The starting design is a nanobody modelled against the Activator of Hsp90 ATPase homologue 1/2-like C-terminal domain-containing protein from Bacteroidota. Every structure and binding effect here, however plausible, is a prediction rather than a measurement.

Target: MEAVSFFPKLCTNTSAMTIEKTIEINTAPAKVWRVFTDPAVTKEMGGEYVSGWEPGSSFGWKGPDGNMYSNGVILELIPEQLLKHSLLEVQDPEILLSVITYQLIPHQDATLLAAKEELNYEVTEEQLRDAIEGWEIALRAVKDLAEKI

Starting nanobody: QVQLQESGGGLVQAGGSLRLSCAASGHTKFIDTMGWFRQAPGKEREFVGAIEWSDGSTSYADSVKDRFTISRDNAKNTVYLEMNNLKPEDTAVYYCAALLLLRSGDSVIPSLEYWGQGTQVTVSS

Modelled complex:
């Protein structure tokens, strides 16, 4: 079957791309959660998440210049345990880019932060490597901030 | 992570010009926007202007519009601030900032903000 002649590439069970990363953060889940939710903490990164903090509300990052740098909707929220949200195209919010899930799993005096991104588009091998590297940088930034508050 | 190094500050008479530079190193492939902020003594840090890395689009604070120009050199990972017709009220520490968008993880930390150490600009009357 030719990929362009009958169907767009089927994105069912065999074409979905998922990135999963876990990092251990040496503090309690409550402090890790504040890196997402507390503007006094997020100001260290120069901005804040703007959200109604409930399923169905918008979810986006407002940077230091006052601009919104991401667009999404909260899909599931369990304080200090789970944040699941969509990532939508900023200029066309009908286009779903990915679904991102964060889980905070207590591990003695530390937290395992498990991040998963389910991509809704095809990427090259280079784009995938860049995405994985970006996640590693992002999770390290969360770890460093959570551990110093 | 990204390191930012400003240069080009100094003392200049009112009506004069200065050009500031900011060179970025480290994880520079994730830079989305670079820009300039300033902070006068006893005042809050304020936005001066920014340039989007992908298409070169610029934006400016109203107070500096038509006097300041931001440009970039992608090969050097460097942004410039050309300041013309300087006024005493432009006296401040000027900070370079870089905004990184981590496309796969940017919704938790959709931006990582990095700052330079700042460079002093003093405009004498």
């Amino acid at each position: 079957m030719e990929a362009v002649s009958f169907f767009p590439k089927l994105c069912t069970n065999t074409s979905a791309m998922t990135i999963e990363k876990t990092i251990e953060i040496n503090t309690a889940p409550a402090k890790v959660w504040r890196v997402f939710t507390d503007p006094a903490v997020t100001k260290e990164m120069g901005g804040e998440y703007v959200s109604g903090w409930e399923p169905g509300s918008s979810f986006g990052w407002k940077g230091p210049d006052g601009n919104m740098y991401s667009n999404g909707v909260i899909l599931e929220l369990i304080p200090e345990q789970l944040l699941k949200h969509s990532l939508l195209e900023v200029q066309d919010p009908e286009i779903l880019l990915s679904v991102i899930t964060y889980q905070l799993i207590p591990h003695q005096d530390a937290t395992l932060l498990a991040a998963k991104e389910e991509l809704n588009y095809e990427v090259t091998e280079e784009q995938l490597r860049d995405a994985i590297e970006g996640w590693e940088i992002a999770l390290r930034a969360v770890k460093d901030l959570a551990e110093k508050i | 992570q990204v390191q930012l190094q400003e240069s080009g500050g100094g003392l200049v008479q009112a009506g004069g010009s200065l050009r500031l530079s900011c060179a970025a190193s480290g994880h520079t492939k994730f830079i989305d926007t670079m820009g300039w902020f300033r902070q006068a003594p006893g005042k809050e840090r304020e936005f001066v202007g920014a340039i989007e890395w992908s298409d070169g689009s610029t934006s400016y604070a109203d107070s500096v519009k038509d006097r300041f120009t931001i440009s970039r050199d992608n090969a050097k990972n460097t942004v410039y601030l050309e300041m013309n017709n300087l006024k005493p009220e432009d006296t401040a520490v000027y900070y370079c900032a870089a905004l990184l968008l981590l496309r796969s993880g940017d919704s938790v930390i959709p931006s990582l903000e990095y700052w330079g150490q700042g460079t002093q600009v003093t405009v004498s009357s």

Numbering is sequential along each chain, not by an antibody scheme. CDR1 lies along a target helix: binder H27 and F30 touch target I137, and binder K29 forms salt bridges with target D130 and E133. CDR3 spans that helix, the aromatic target residues Y49, W61 and Y69, and the strand carrying target E117. Each variant edits the template, the best binder so far.

## Variant 1

D32Q+L101P+E113D is predicted to reduce affinity. No reliable pose emerges. Binder D32 has no steady partner, but L101 rests on target Y69 and E113 on target G46 and P64. Proline may distort CDR3, and aspartate has less reach.

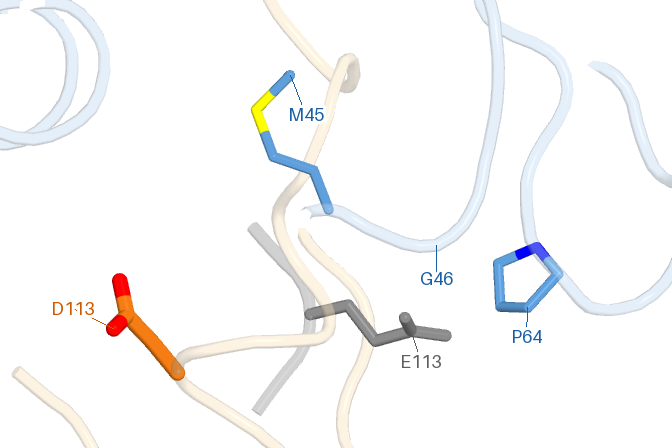
E113D overlaid on the template's pose near target M45, G46 and P64, with the old side chain gray, the new orange and target residues blue. Each close-up shows one of several predicted models, with close polar atoms joined by dashes; the text follows the consensus of the predictions, so the two can differ.

## Variant 2

S111P alters the binder, leaving its modelled grip about the same. Proline gives up serine's hydrogen bond to target W61 but packs against both W61 and Y69, perhaps compensating. The template stays.

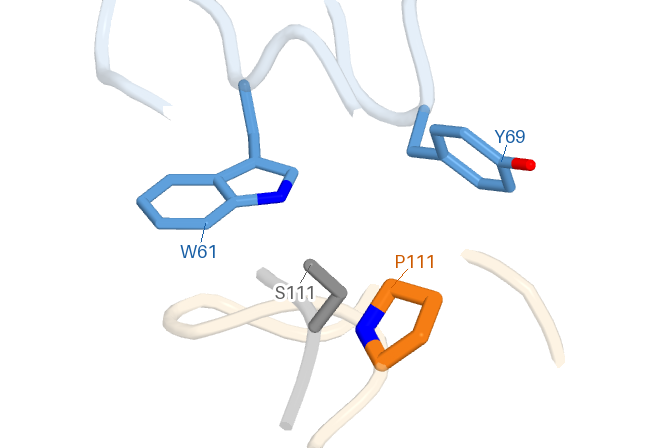
S111P beside target W61 and Y69.

## Variant 3

The K29I+F30L+S107G variant underperforms the template in predicted binding. Its placement is uncertain. Isoleucine cannot keep the salt bridges to target D130 and E133, leucine offers the helix less surface, and glycine may loosen CDR3.

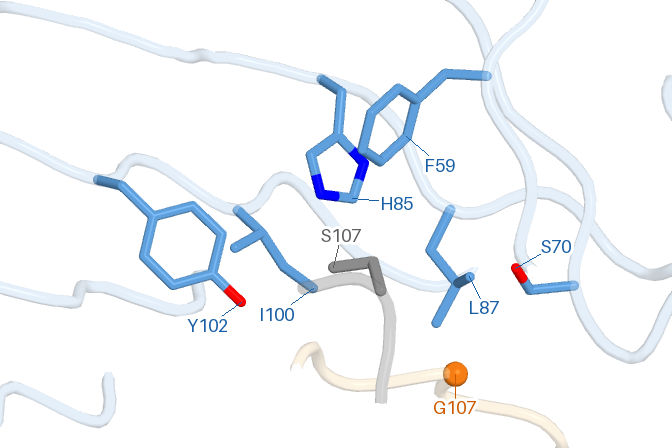
S107G near target S70, L87 and I100.

## Variant 4

For L102Y, the computation gives weaker binding. Leucine fits against target I137 and A138, while tyrosine yields no dependable pose. This helix face may lack room for a rigid ring.

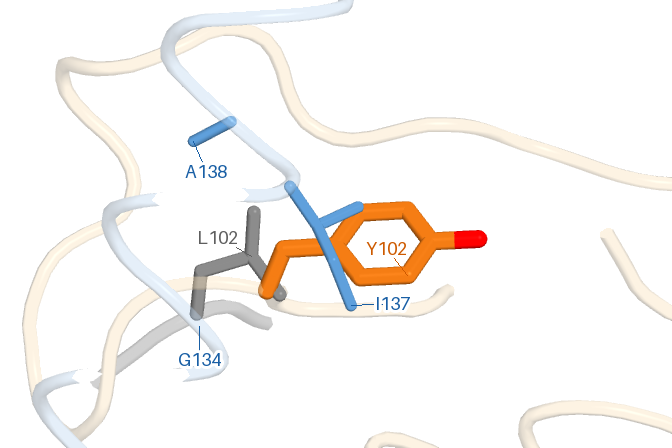
L102Y against target G134, I137 and A138.

## Variant 5

The expected affinity of F30L+L99D+P110K trails the template's. The docking is unresolved. Charges replace binder L99, which touches target Y69, and P110, which touches target Y49 and W61; burying them there is probably costly.

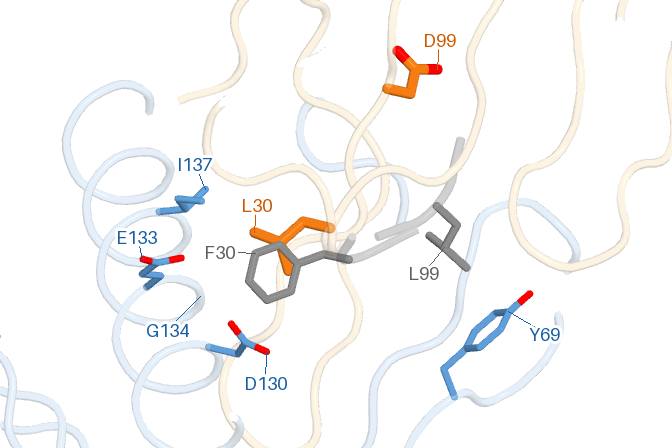
F30L and L99D with target Y69, E133 and I137.

## Variant 6

P110M is predicted to enhance affinity greatly. Proline contacts target Y49 and W61, whereas methionine keeps W61 and reaches A138. A flexible nonpolar chain plausibly fills the space between strand and helix better. This becomes the template.

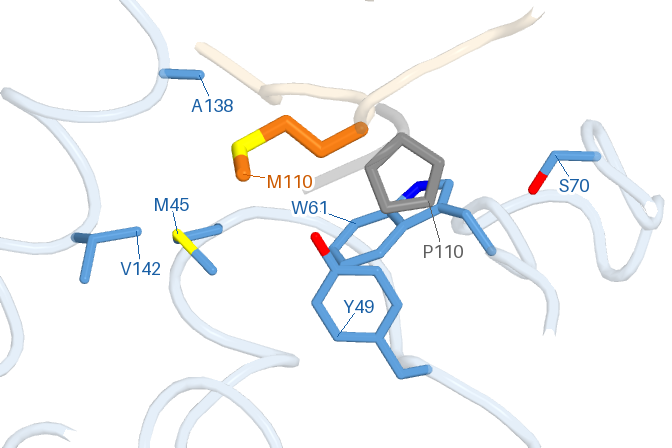
P110M among target Y49, W61 and A138.

## Variant 7

With L99F, the modelled grip stays much as it was. Leucine now touches target P64; phenylalanine adds Y69 without evident benefit, so the edit is not kept.

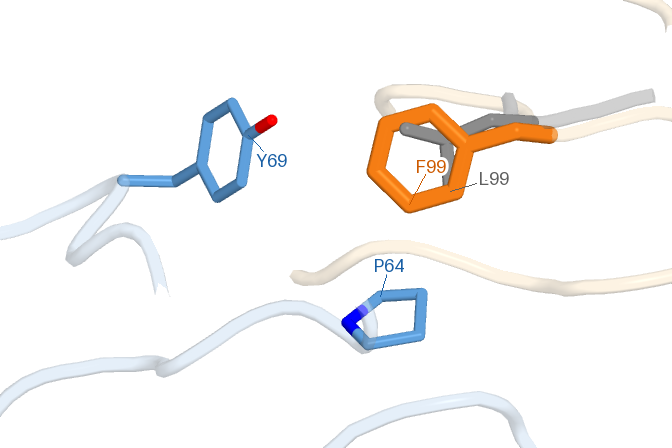
L99F beside target P64 and Y69.

## Variant 8

Predicted binding of L101I+S104G+S107P+I109L falls far below the template's. The pose shifts. Binder residue 101 leaves target Y69, glycine loses serine's hydrogen bonds to target E117 and Y121, and residue 109 moves from target W135 to A138 and V142. New contacts, including proline's with target S70, apparently cannot compensate.

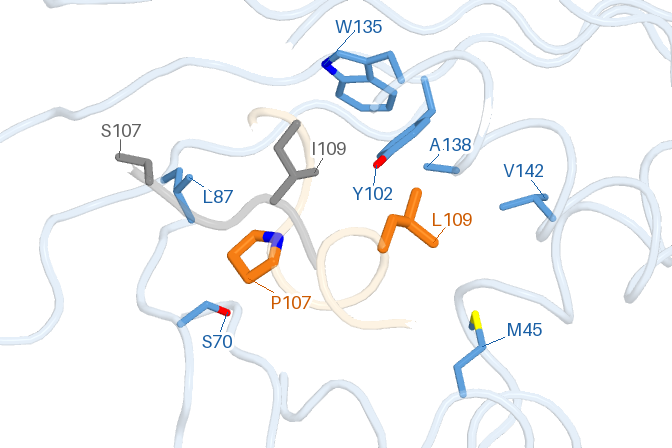
I109L and S107P near target S70, L87, W135 and A138, with the old binder overlaid on the new pose.

## Variant 9

S104Y+I109Y+S111M+L112V is computed to bind much more weakly. No credible pose is found. Two bulky rings arrive where the template meets target E117 and W135, so crowding is possible. Binder S111's hydroxyl also goes, and valine shortens L112's reach toward target M45 and A141.

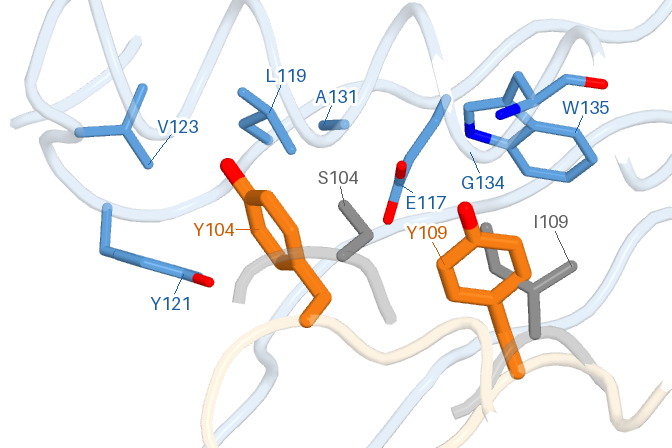
S104Y and I109Y near target E117, Y121 and W135.

## Variant 10

The predicted affinity of L99N+L102F+I109F+S111D lags far behind the template's. The binder cannot be placed with confidence. Rings replace aliphatic chains against the target helix, echoing L102Y, while polar groups arrive near target P64 and W61. No single cause can be separated.

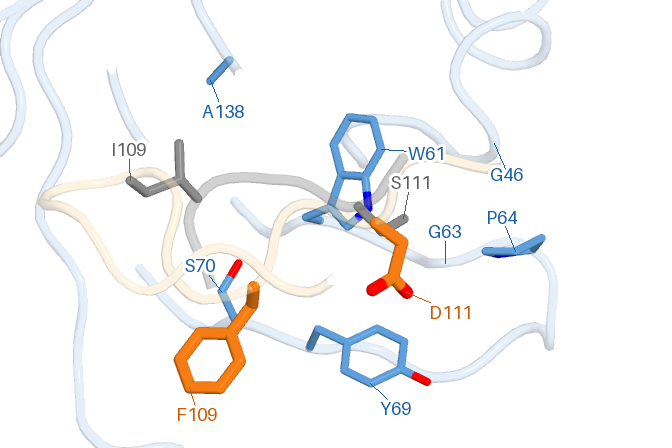
I109F and S111D overlaid on the template's pose near target G46, W61 and A138.

## Variant 11

F30N+L101G+D106W+S111V is predicted to reduce affinity sharply. Its pose is indeterminate. Tryptophan removes a like-charge pairing with target E89, but the other edits strip side chains that cover target I137 and Y69 and hydrogen-bond to target G46 and W61.

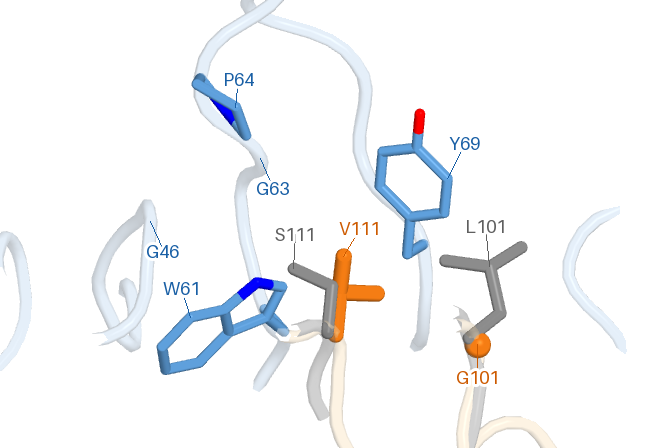
S111V and L101G near target G46, W61 and Y69.

## Variant 12

K29R+F30K+S111M tightens the modelled grip. Arginine keeps both salt bridges, and lysine trades some helix packing for another to target D130. Methionine exchanges serine's hydrogen bonds for packing on target W61, G63 and Y69. Extra positive charge may suit the acidic helix, though no edit is isolated. All three enter the template.

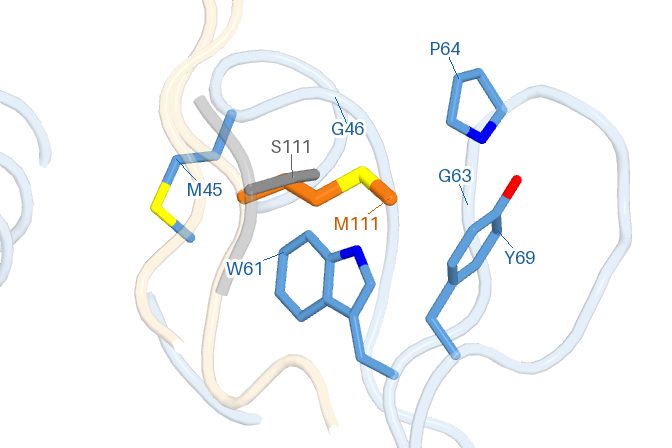
S111M among target W61, G63 and Y69.

## Variant 13

The K30F+S104R+I109M+M111S variant outperforms the template in predicted binding. Two edits are reversions: binder F30 covers the helix again, and S111 regains its hydrogen bonds to target G46 and W61. Arginine replaces serine's hydrogen bonds with a salt bridge to target E117 and lies along L87 and A131. Methionine 109 keeps target W135 but loses isoleucine's other contacts. The new salt bridge is a plausible contributor, and the whole set is carried forward.

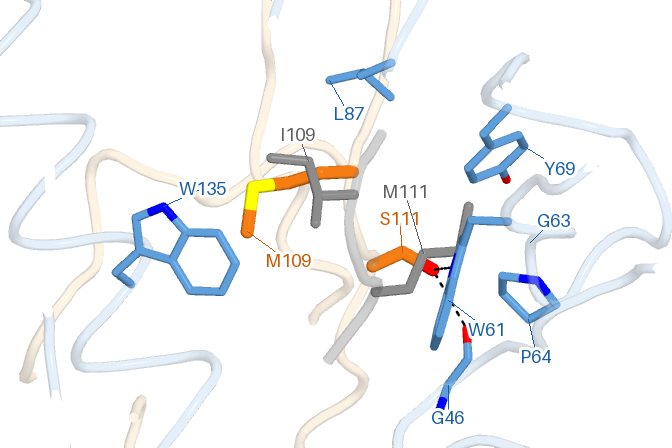
M111S and I109M with target G46, W61 and W135.

## Variant 14

For H27W+L99I+S107Q, much weaker binding is computed. Tryptophan loses histidine's hydrogen bond to target E133, and isoleucine leaves target P64. Glutamine gains hydrogen bonds to target S70, N71 and L88, yet binder L101, V108 and M110 each lose a contact, suggesting that CDR3 is unsettled.

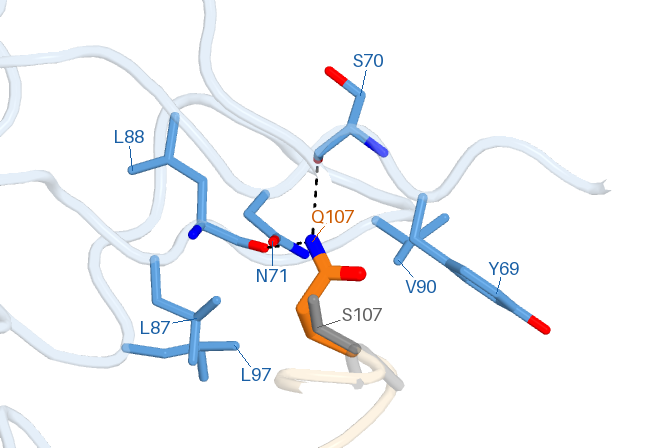
S107Q among target S70, N71, L87 and L88.

## Variant 15

The expected affinity of S111D falls far short of the template's. Aspartate still hydrogen-bonds to target W61 but loses the G46 backbone and Y69, while binder L99 and L101 lose their packing. A carboxylate cannot donate a hydrogen bond as serine does, and is probably costly to bury here.

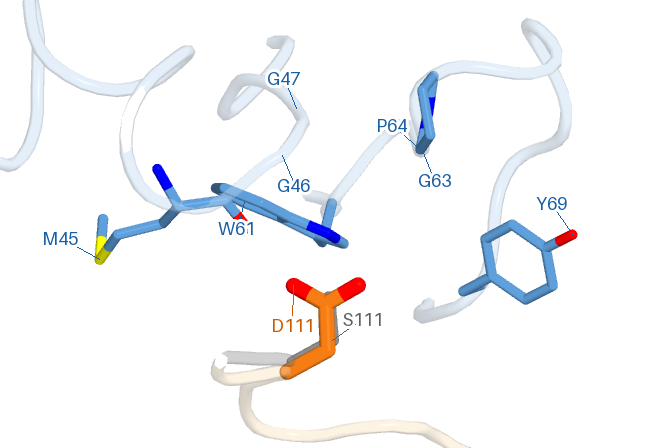
S111D near target G46, W61 and Y69.

## Variant 16

R29K+M109I+M110P is predicted to lower affinity greatly. Lysine preserves the salt bridges, but isoleucine leaves target W135 and proline loses target A138. Since P110M alone gave a large predicted gain, its reversal is the leading suspect.

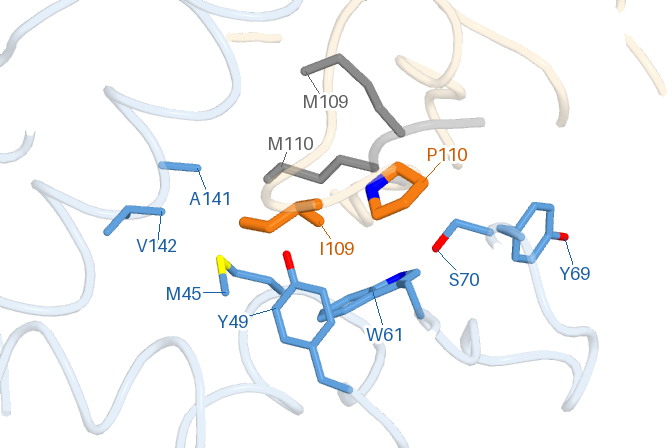
M109I and M110P near target Y49 and W61, with the old binder overlaid on the new pose.

## Variant 17

L101M+L102M+G105Y leaves the modelled grip essentially unchanged. The methionines retain target Y69 and G134, with residue 102 exchanging target A138 for I137. Tyrosine adds packing on target L97 and Y121, perhaps offset by binder S111 losing its bond to target G46. The template stays.

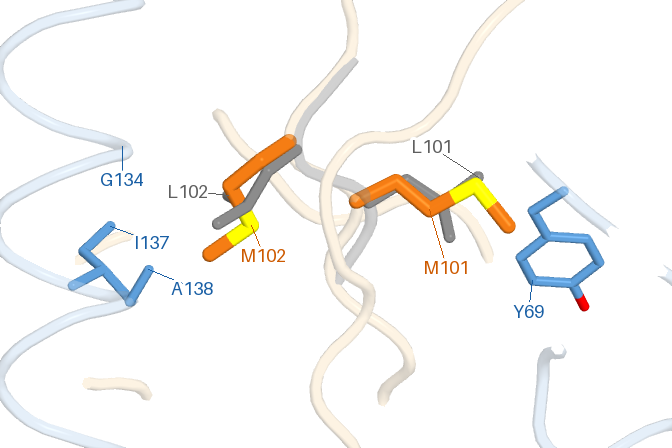
L102M and L101M against target Y69, G134 and I137.

## Variant 18

The S111P variant underperforms the template in predicted binding. Proline loses both of serine's hydrogen bonds and, unlike in variant 2, does not touch target Y69. Binder L99 and L101 also lose contacts. Tolerance of an edit evidently depends on its surroundings.

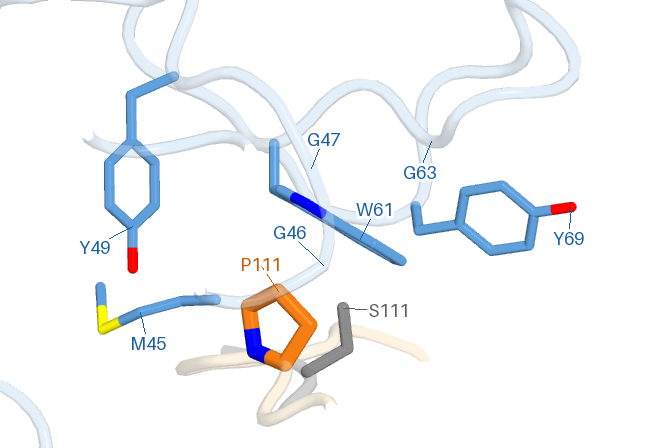
S111P near target G46, W61 and Y69.

## What the target wants

The best design is variant 13, which differs from the start by K29R+S104R+I109M+P110M. It is predicted to bind far better, with a confidently modelled interface.

Final nanobody: QVQLQESGGGLVQAGGSLRLSCAASGHTRFIDTMGWFRQAPGKEREFVGAIEWSDGSTSYADSVKDRFTISRDNAKNTVYLEMNNLKPEDTAVYYCAALLLLRRGDSVMMSLEYWGQGTQVTVSS

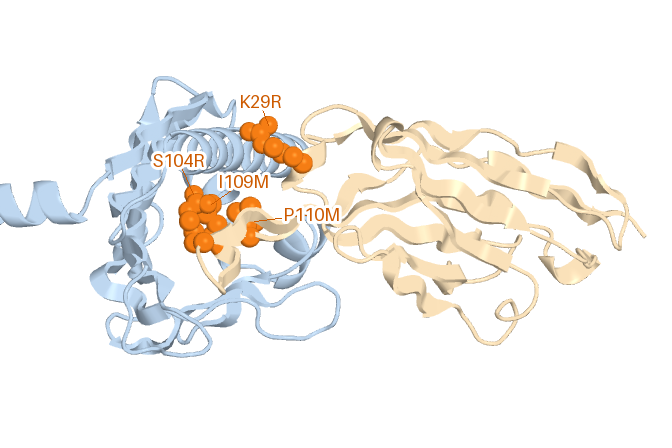
The final complex, with the target pale blue, the binder pale orange and side chains differing from the start as orange spheres.

The predictions favor a nonpolar CDR3 core flanked by positive charges. Methionine at binder 110, between target W61 and A138, has the clearest support. Methionine at 109 against target W135 and arginine at 104 against target E117 are supported only as part of a set. In CDR1, the favored designs have a basic residue at 29 facing target D130 and E133, and phenylalanine or lysine at 30 over target I137.

Binder 101 and 102 suit leucine or methionine, against target Y69 and the helix respectively, and 99 accepts leucine or phenylalanine near target P64. At 111, serine links target G46 and W61, though methionine also appears in an improved variant.

The predictions disfavor aspartate at 111, tyrosine at 102 and, in the final loop, proline at 111. Rings at 109 and charges at 99 or 110 are suspect, but were tried only in combinations. Added contacts alone do not ensure a predicted gain, especially when neighboring residues lose theirs.